# Nanobody mutations against the ribonuclease P protein component

The target is the ribonuclease P protein component of Candidatus Aminicenantes: MDERLRPVERIRRKKDFIELYRKGRRLRGRYFHLVFQPNGLEYSRMAVVVSRKIGKATVRNRLKRLVRELFRRNKNFLPGPLDLIFIAQGDAGERNREELAADFMAVLQKLAS

The starting nanobody, numbered sequentially along its chain: EVQLVESGGGVVQPGGSLRLSCAASGFTFSSYPMYWYRQAAGIERELIAAINVDGGTKYVDSVKGRFTISRDNSENTMYLQMNSLRAEDTGLYYCARANLYRDSRGRLIFSSFSWGQGTLVTVSS

Here is the predicted structure of the unmutated complex.
Amino acid sequence: MDERLRPVERIRRKKDFIELYRKGRRLRGRYFHLVFQPNGLEYSRMAVVVSRKIGKATVRNRLKRLVRELFRRNKNFLPGPLDLIFIAQGDAGERNREELAADFMAVLQKLAS
Amino acid sequence: EVQLVESGGGVVQPGGSLRLSCAASGFTFSSYPMYWYRQAAGIERELIAAINVDGGTKYVDSVKGRFTISRDNSENTMYLQMNSLRAEDTGLYYCARANLYRDSRGRLIFSSFSWGQGTLVTVSS
Repeated sequence: MDERLRPVERIRRKKDFIELYRKGRRLRGRYFHLVFQPNGLEYSRMAVVVSRKIGKATVRNRLKRLVRELFRRNKNFLPGPLDLIFIAQGDAGERNREELAADFMAVLQKLAS
Repeated sequence: EVQLVESGGGVVQPGGSLRLSCAASGFTFSSYPMYWYRQAAGIERELIAAINVDGGTKYVDSVKGRFTISRDNSENTMYLQMNSLRAEDTGLYYCARANLYRDSRGRLIFSSFSWGQGTLVTVSS
């Protein structure tokens, strides 16, 4: 099972972000807001957004790395190829890895809803 | 037509075991990841376990170490072995498949889930 995060699996183009924000479905967790839609590719793509309000650059970069790791481990269990933006919110910068992973998984469980 | 039929539910005491089955038809079973969800009264369905086409598995923390998902592609059947059952495991258990299709351009599109009817598991003394 391939758990690498390839560069093509990252959402990079501004137009893709705009379309996803405009048309995507939304799910909310305690520390993560998820925006997603089917992408028509053979693989899922992701991005993580962390507001400067969350904390200093070191805190924000830790959150980005954690979300990318969580995506890598779970992407092969997604229901199909999706574009997903994970938006860190609330006091996510103050939470430990275990709390953030639990919320990440709780949000992904809602994809079938 | 996709059909998913769960069986094996029943009433057991805490600490007991049950094995659920999901018989699949109407699609190439071996080509799809498969899922178990459960629904307790008054709660949304929750994912509990998933199995990929290559046999890789994932579990939510509440069932890790107690439940084992497996598949037999030659029998078009997915299983859930549930051990050390607890009262909070009571609920209706569903198997599920993601519905994927290729559009006129050949792109793979996720549209929805297909669900079985569910099989009831009751854990009570």

Nothing here is measured; every structure and outcome is predicted.

## Glycine 56 to methionine, threonine 57 to tryptophan, lysine 58 to tryptophan

Is this mutant expected to keep, gain or lose binding? Likely to keep it, so the starting design remains the reference, the best design so far.

Binder Met56 meets target Met1, and binder Trp58 adds target Met105 to lysine's contact with Phe77, which position 57 still only grazes. However, binder Tyr35 stops packing against Phe77, and two hydrogen bonds to the target backbone disappear. Gains and losses may cancel.

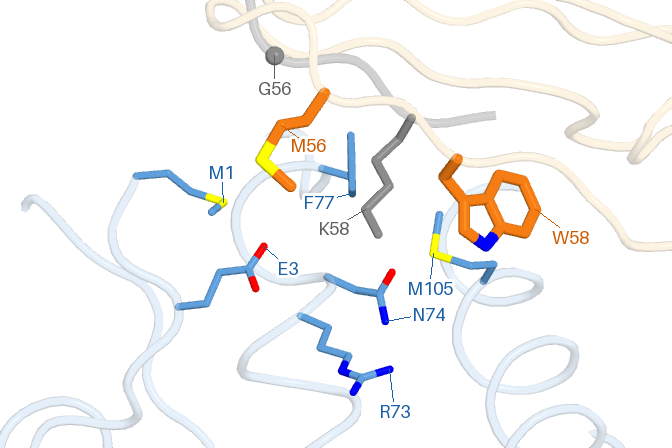
Lysine 58 to tryptophan and glycine 56 to methionine, old side chains gray and new orange, with target residues including Met1, Phe77 and Met105 in blue. These views use one predicted model apiece and draw its polar contacts as dashes; only those that persist from model to model count as bonds in the text.

## Tyrosine 32 to serine

Is this mutant predicted to bind more strongly or weakly than the reference? Neither; it is about on par and is set aside.

Neither side chain at this CDR1 position steadily touches the target. Binder Tyr35 loses its packing against target Phe77, apparently at little cost.

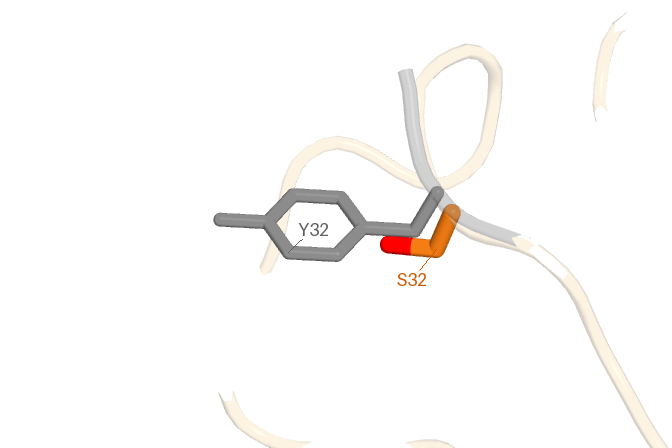
Tyrosine 32 to serine, with no target residue close enough to draw.

## Aspartate 54 to glycine, serine 111 to leucine, phenylalanine 113 to leucine

How do these mutations affect predicted affinity? It decreases.

In the reference, binder Phe113 rests against target Pro79 and Ala112, while binder Asp54 and Ser111 make little or no contact. Losing the aromatic ring is a plausible cause, but the mutations come together and the mutant cannot be placed reliably.

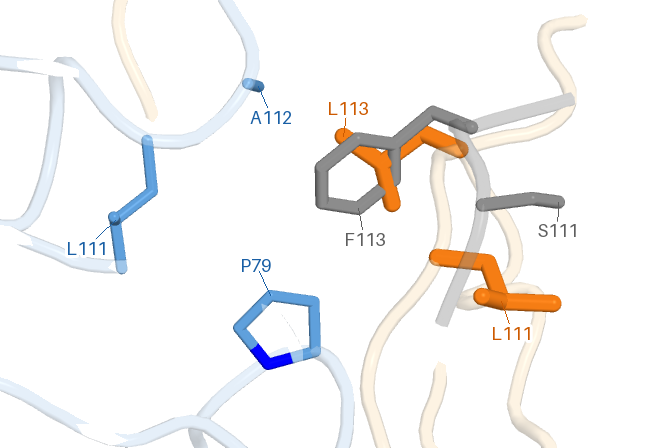
Phenylalanine 113 to leucine and serine 111 to leucine, overlaid on the reference pose with target Pro79, Leu111 and Ala112.

## Isoleucine 109 to valine

Which word suits this mutant's modelled binding, stronger or weaker? Weaker.

Binder Ile109 only brushes target Gly40, yet removing one carbon leaves the binding arrangement uncertain. The contacts do not explain this result.

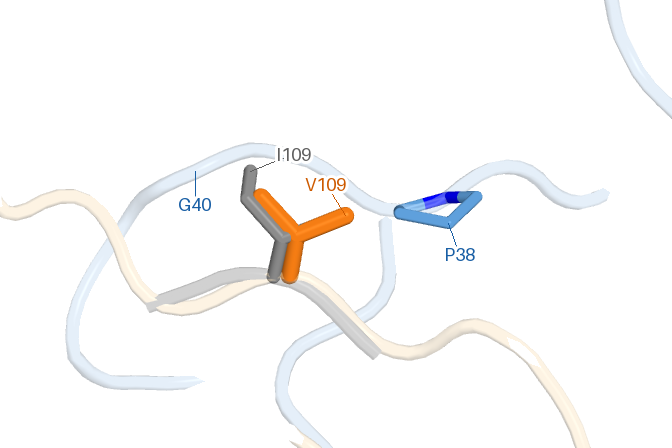
Isoleucine 109 to valine, near target Pro38 and Gly40.

## Lysine 58 to leucine

Should we expect this mutant to keep, gain or lose binding? Likely to gain it, and it becomes the reference.

Lysine at this CDR2 position lies against target Phe77. Leucine holds that contact and also reaches target Met105. An uncharged, hydrophobic side chain probably suits these two nonpolar neighbors better.

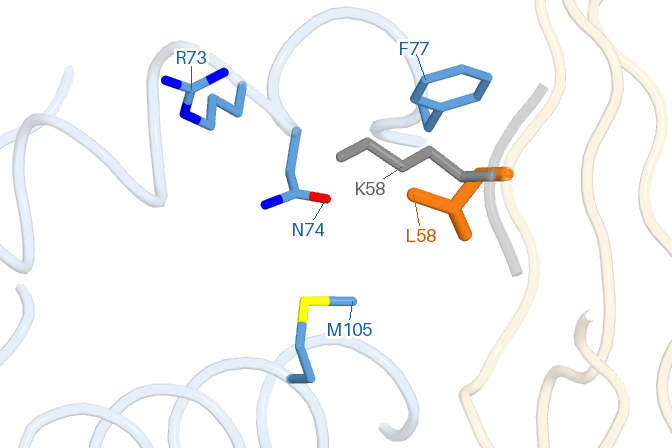
Lysine 58 to leucine, with target Arg73, Asn74, Phe77 and Met105.

## Threonine 57 to aspartate, leucine 108 to isoleucine, phenylalanine 110 to valine

Is this a stronger or weaker predicted binder than the reference? Far weaker.

Beforehand, binder Phe110 covers target Pro79 and Gly80, binder Leu108 touches target Glu42 and Pro81, and binder Thr57 skims target Phe77. The mutant has no dependable placement. Valine may be too small to replace the ring, though no single mutation can be blamed.

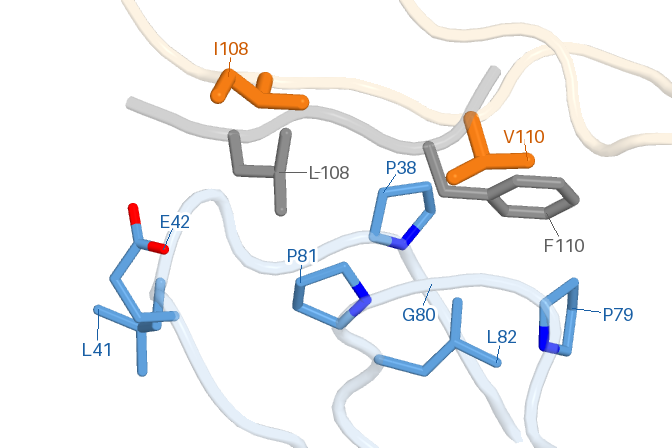
Phenylalanine 110 to valine and leucine 108 to isoleucine, overlaid on the reference pose with target Glu42, Pro79, Gly80 and Pro81.

## Arginine 102 to tyrosine

What does this mutation do to computed affinity? It falls sharply.

Binder Arg102, in CDR3, forms a salt bridge with target Glu42. Neutral tyrosine cannot replace that charge pair, which may be why no convincing complex emerges.

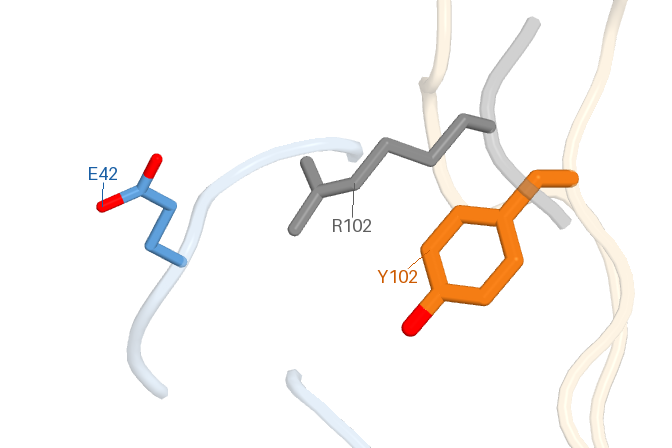
Arginine 102 to tyrosine, beside target Glu42.

## Phenylalanine 113 to glutamine

Stronger or weaker: which describes the predicted binding? Much weaker.

Binder Phe113 lies on target Pro79 and Ala112, whose nonpolar side chains offer an amide no hydrogen bonds. Glutamine probably suits that patch poorly, and the mutant's position on the target is unresolved.

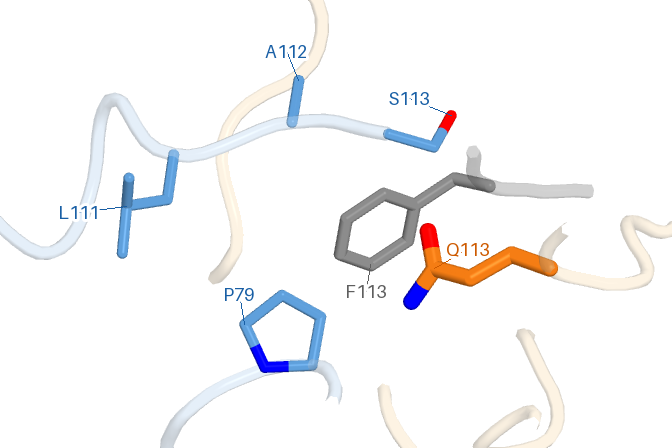
Phenylalanine 113 to glutamine, with target Pro79, Leu111, Ala112 and Ser113.

## Tyrosine 32 to serine, aspartate 54 to tryptophan

Is binding expected to hold, rise or fall? It likely rises, and both mutations join the reference.

Binder Asp54 hardly reaches target Met1, whereas tryptophan's broad ring lies against both Met1 and Asn76. The framework also gains hydrogen bonds to target Leu108 and Gln109, while some other contacts shift or lapse. Binder Ser32 makes no steady contact and was neutral alone, so tryptophan is the likelier contributor, though it is never tested separately.

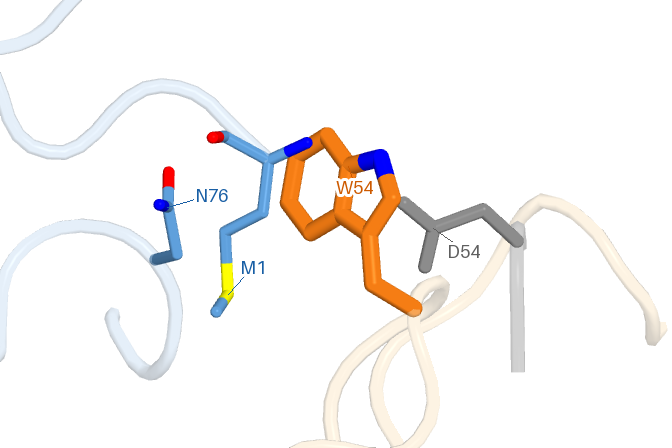
Aspartate 54 to tryptophan, with target Met1 and Asn76.

## Leucine 58 to lysine, leucine 108 to isoleucine, phenylalanine 113 to proline

Is modelled binding stronger or weaker than the reference's? Far weaker.

Lysine undoes the earlier gain beside target Phe77 and Met105, and proline removes the ring touching target Pro79, Leu111 and Ala112. Both plausibly hurt. With no reliable complex, the effect of isoleucine near target Pro81 is unclear.

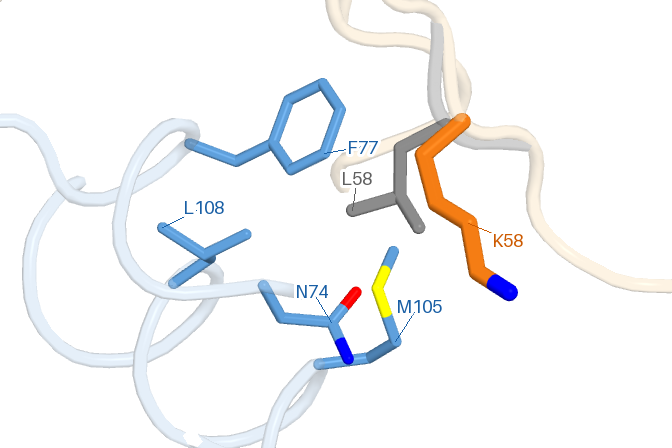
Leucine 58 to lysine, overlaid on the reference pose with target Phe77 and Met105.

## Tryptophan 54 to aspartate, leucine 58 to isoleucine

How does predicted affinity respond to this pair? It drops steeply.

Binder Asp54 gives up tryptophan's contacts with target Met1 and Asn76, and binder Ile58 keeps target Phe77 but loses Met105. The recently gained framework hydrogen bonds vanish too. Reduced CDR2 packing probably outweighs gains at target Pro38 and Leu78.

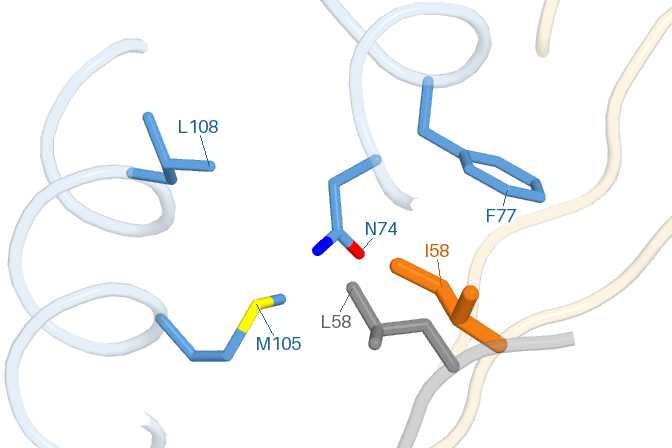
Leucine 58 to isoleucine, with target Asn74, Phe77, Met105 and Leu108.

## Leucine 58 to valine

Which word fits the expected binding, stronger or weaker? Weaker.

Valine still touches target Phe77 and Met105, and contacts are gained elsewhere, so contacts alone do not explain the decline. Its shorter side chain, branched next to the backbone, may fit less snugly.

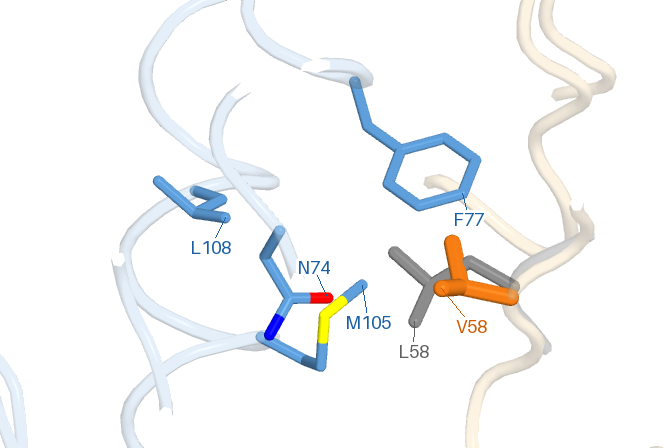
Leucine 58 to valine, near target Phe77 and Met105.

## Leucine 58 to isoleucine, arginine 102 to alanine

Is this mutant predicted to keep, gain or lose binding? To lose it, by a wide margin.

Alanine cannot form the salt bridge to target Glu42, and isoleucine changes the shape offered to target Phe77 and Met105. Either could contribute, and the mutant's placement is too uncertain to tell.

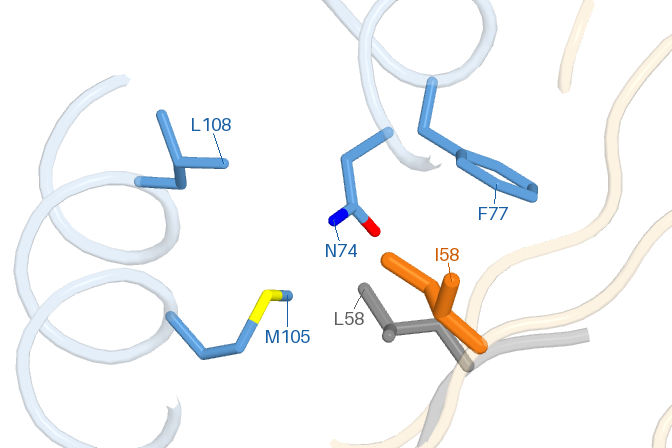
Leucine 58 to isoleucine, near target Phe77 and Met105.

## Asparagine 52 to tryptophan, threonine 57 to glutamate, leucine 58 to tryptophan

Against the reference, is this a stronger or weaker predicted binder? Much weaker.

All three original residues touch or graze target Phe77. Two bulky rings and a negative charge may be more than that area accommodates, although there is no trustworthy complex to confirm crowding.

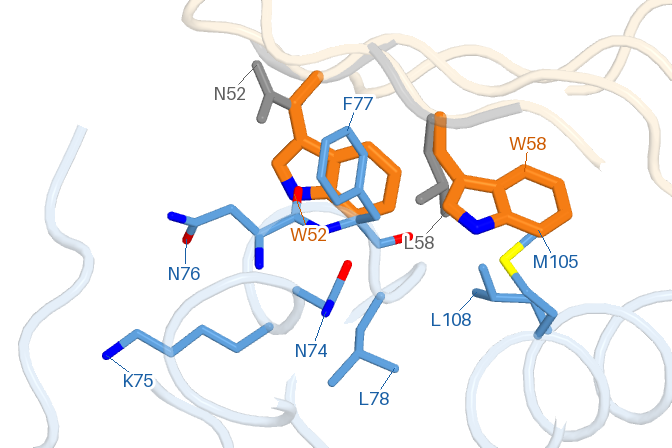
Leucine 58 to tryptophan and asparagine 52 to tryptophan, overlaid on the reference pose with target Asn76, Phe77 and Met105.

## Phenylalanine 29 to aspartate, leucine 108 to isoleucine, serine 111 to leucine

What is the effect on computed affinity? It increases, and this mutant becomes the reference.

Binder Ile108 keeps target Pro81 and adds Glu42, while binder positions 29 and 111 have no steady contact before or after. Binder Ser32 now hydrogen-bonds to the backbone of target Pro79, and binder Pro33 settles against target Phe77 and Leu78, as some framework contacts lapse. The loops may sit differently, but no single mutation can take the credit.

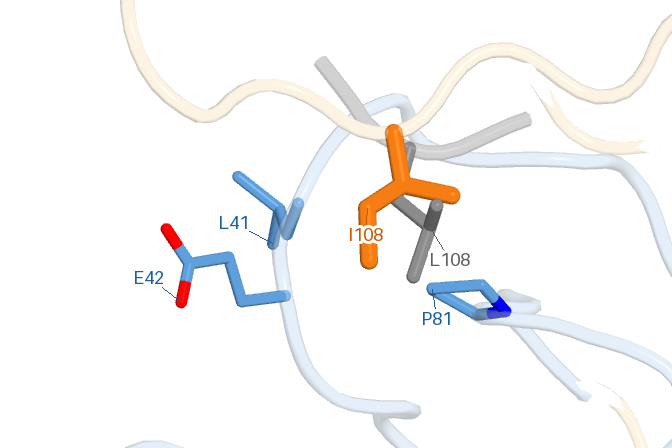
Leucine 108 to isoleucine, with target Leu41, Glu42 and Pro81.

## Glycine 56 to serine, leucine 58 to arginine

Stronger or weaker: which fits this mutant's predicted binding? Weaker, so the reference stands.

Binder Arg58 keeps target Phe77, forms a salt bridge with target Glu3 and hydrogen-bonds to the backbone of target Arg73. Binder Ser56 reaches target Met1. Yet binder Pro33 loses target Leu78 and Pro79, suggesting that the new polar contacts do not repay the disturbed packing.

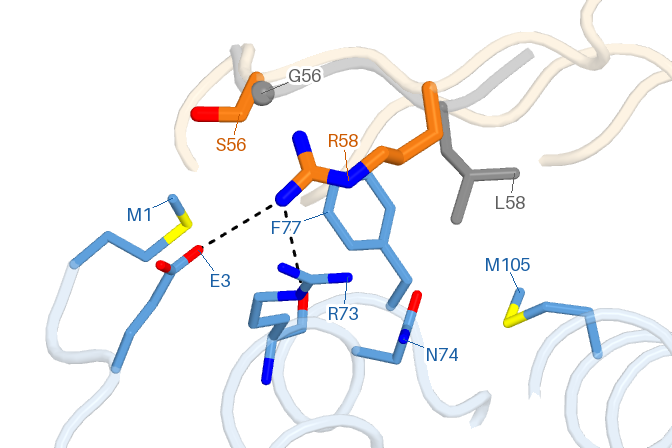
Leucine 58 to arginine and glycine 56 to serine, with target Met1, Glu3, Arg73 and Phe77.

## The resulting design

The best design carries Asp29, Ser32, Trp54, Leu58, Ile108 and Leu111. It is predicted to bind far better than the start, with a confidently modelled interface.

Its sequence: EVQLVESGGGVVQPGGSLRLSCAASGFTDSSSPMYWYRQAAGIERELIAAINVWGGTLYVDSVKGRFTISRDNSENTMYLQMNSLRAEDTGLYYCARANLYRDSRGRIIFLSFSWGQGTLVTVSS

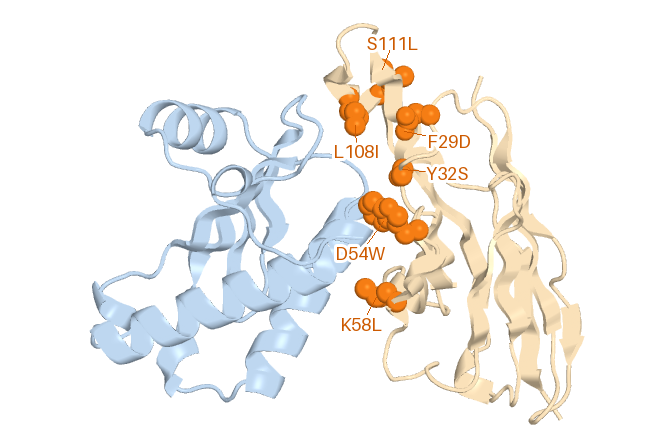
The final complex, target pale blue and binder pale orange, with side chains that differ from the start as orange spheres.

## What this target wants

The predictions favor nonpolar packing and backbone hydrogen bonds along target Asn76 to Pro81. Binder Pro33, Leu58, Ile108, Phe110 and Phe113 supply much of the packing, while binder Ser32, Tyr35 and Asn52 supply the hydrogen bonds.

On the binder, they favor leucine at 58, a broad ring at 54 against target Met1 and Asn76, phenylalanines at 110 and 113, and isoleucine at 109, although the evidence for 54 and 110 comes from combined mutations. They also favor keeping Arg102, even though its salt bridge is not among the final contacts.

They disfavor charged residues or valine at 58, a polar replacement at 113, and probably heavy crowding around target Phe77. Added contacts help little when existing ones are lost in exchange.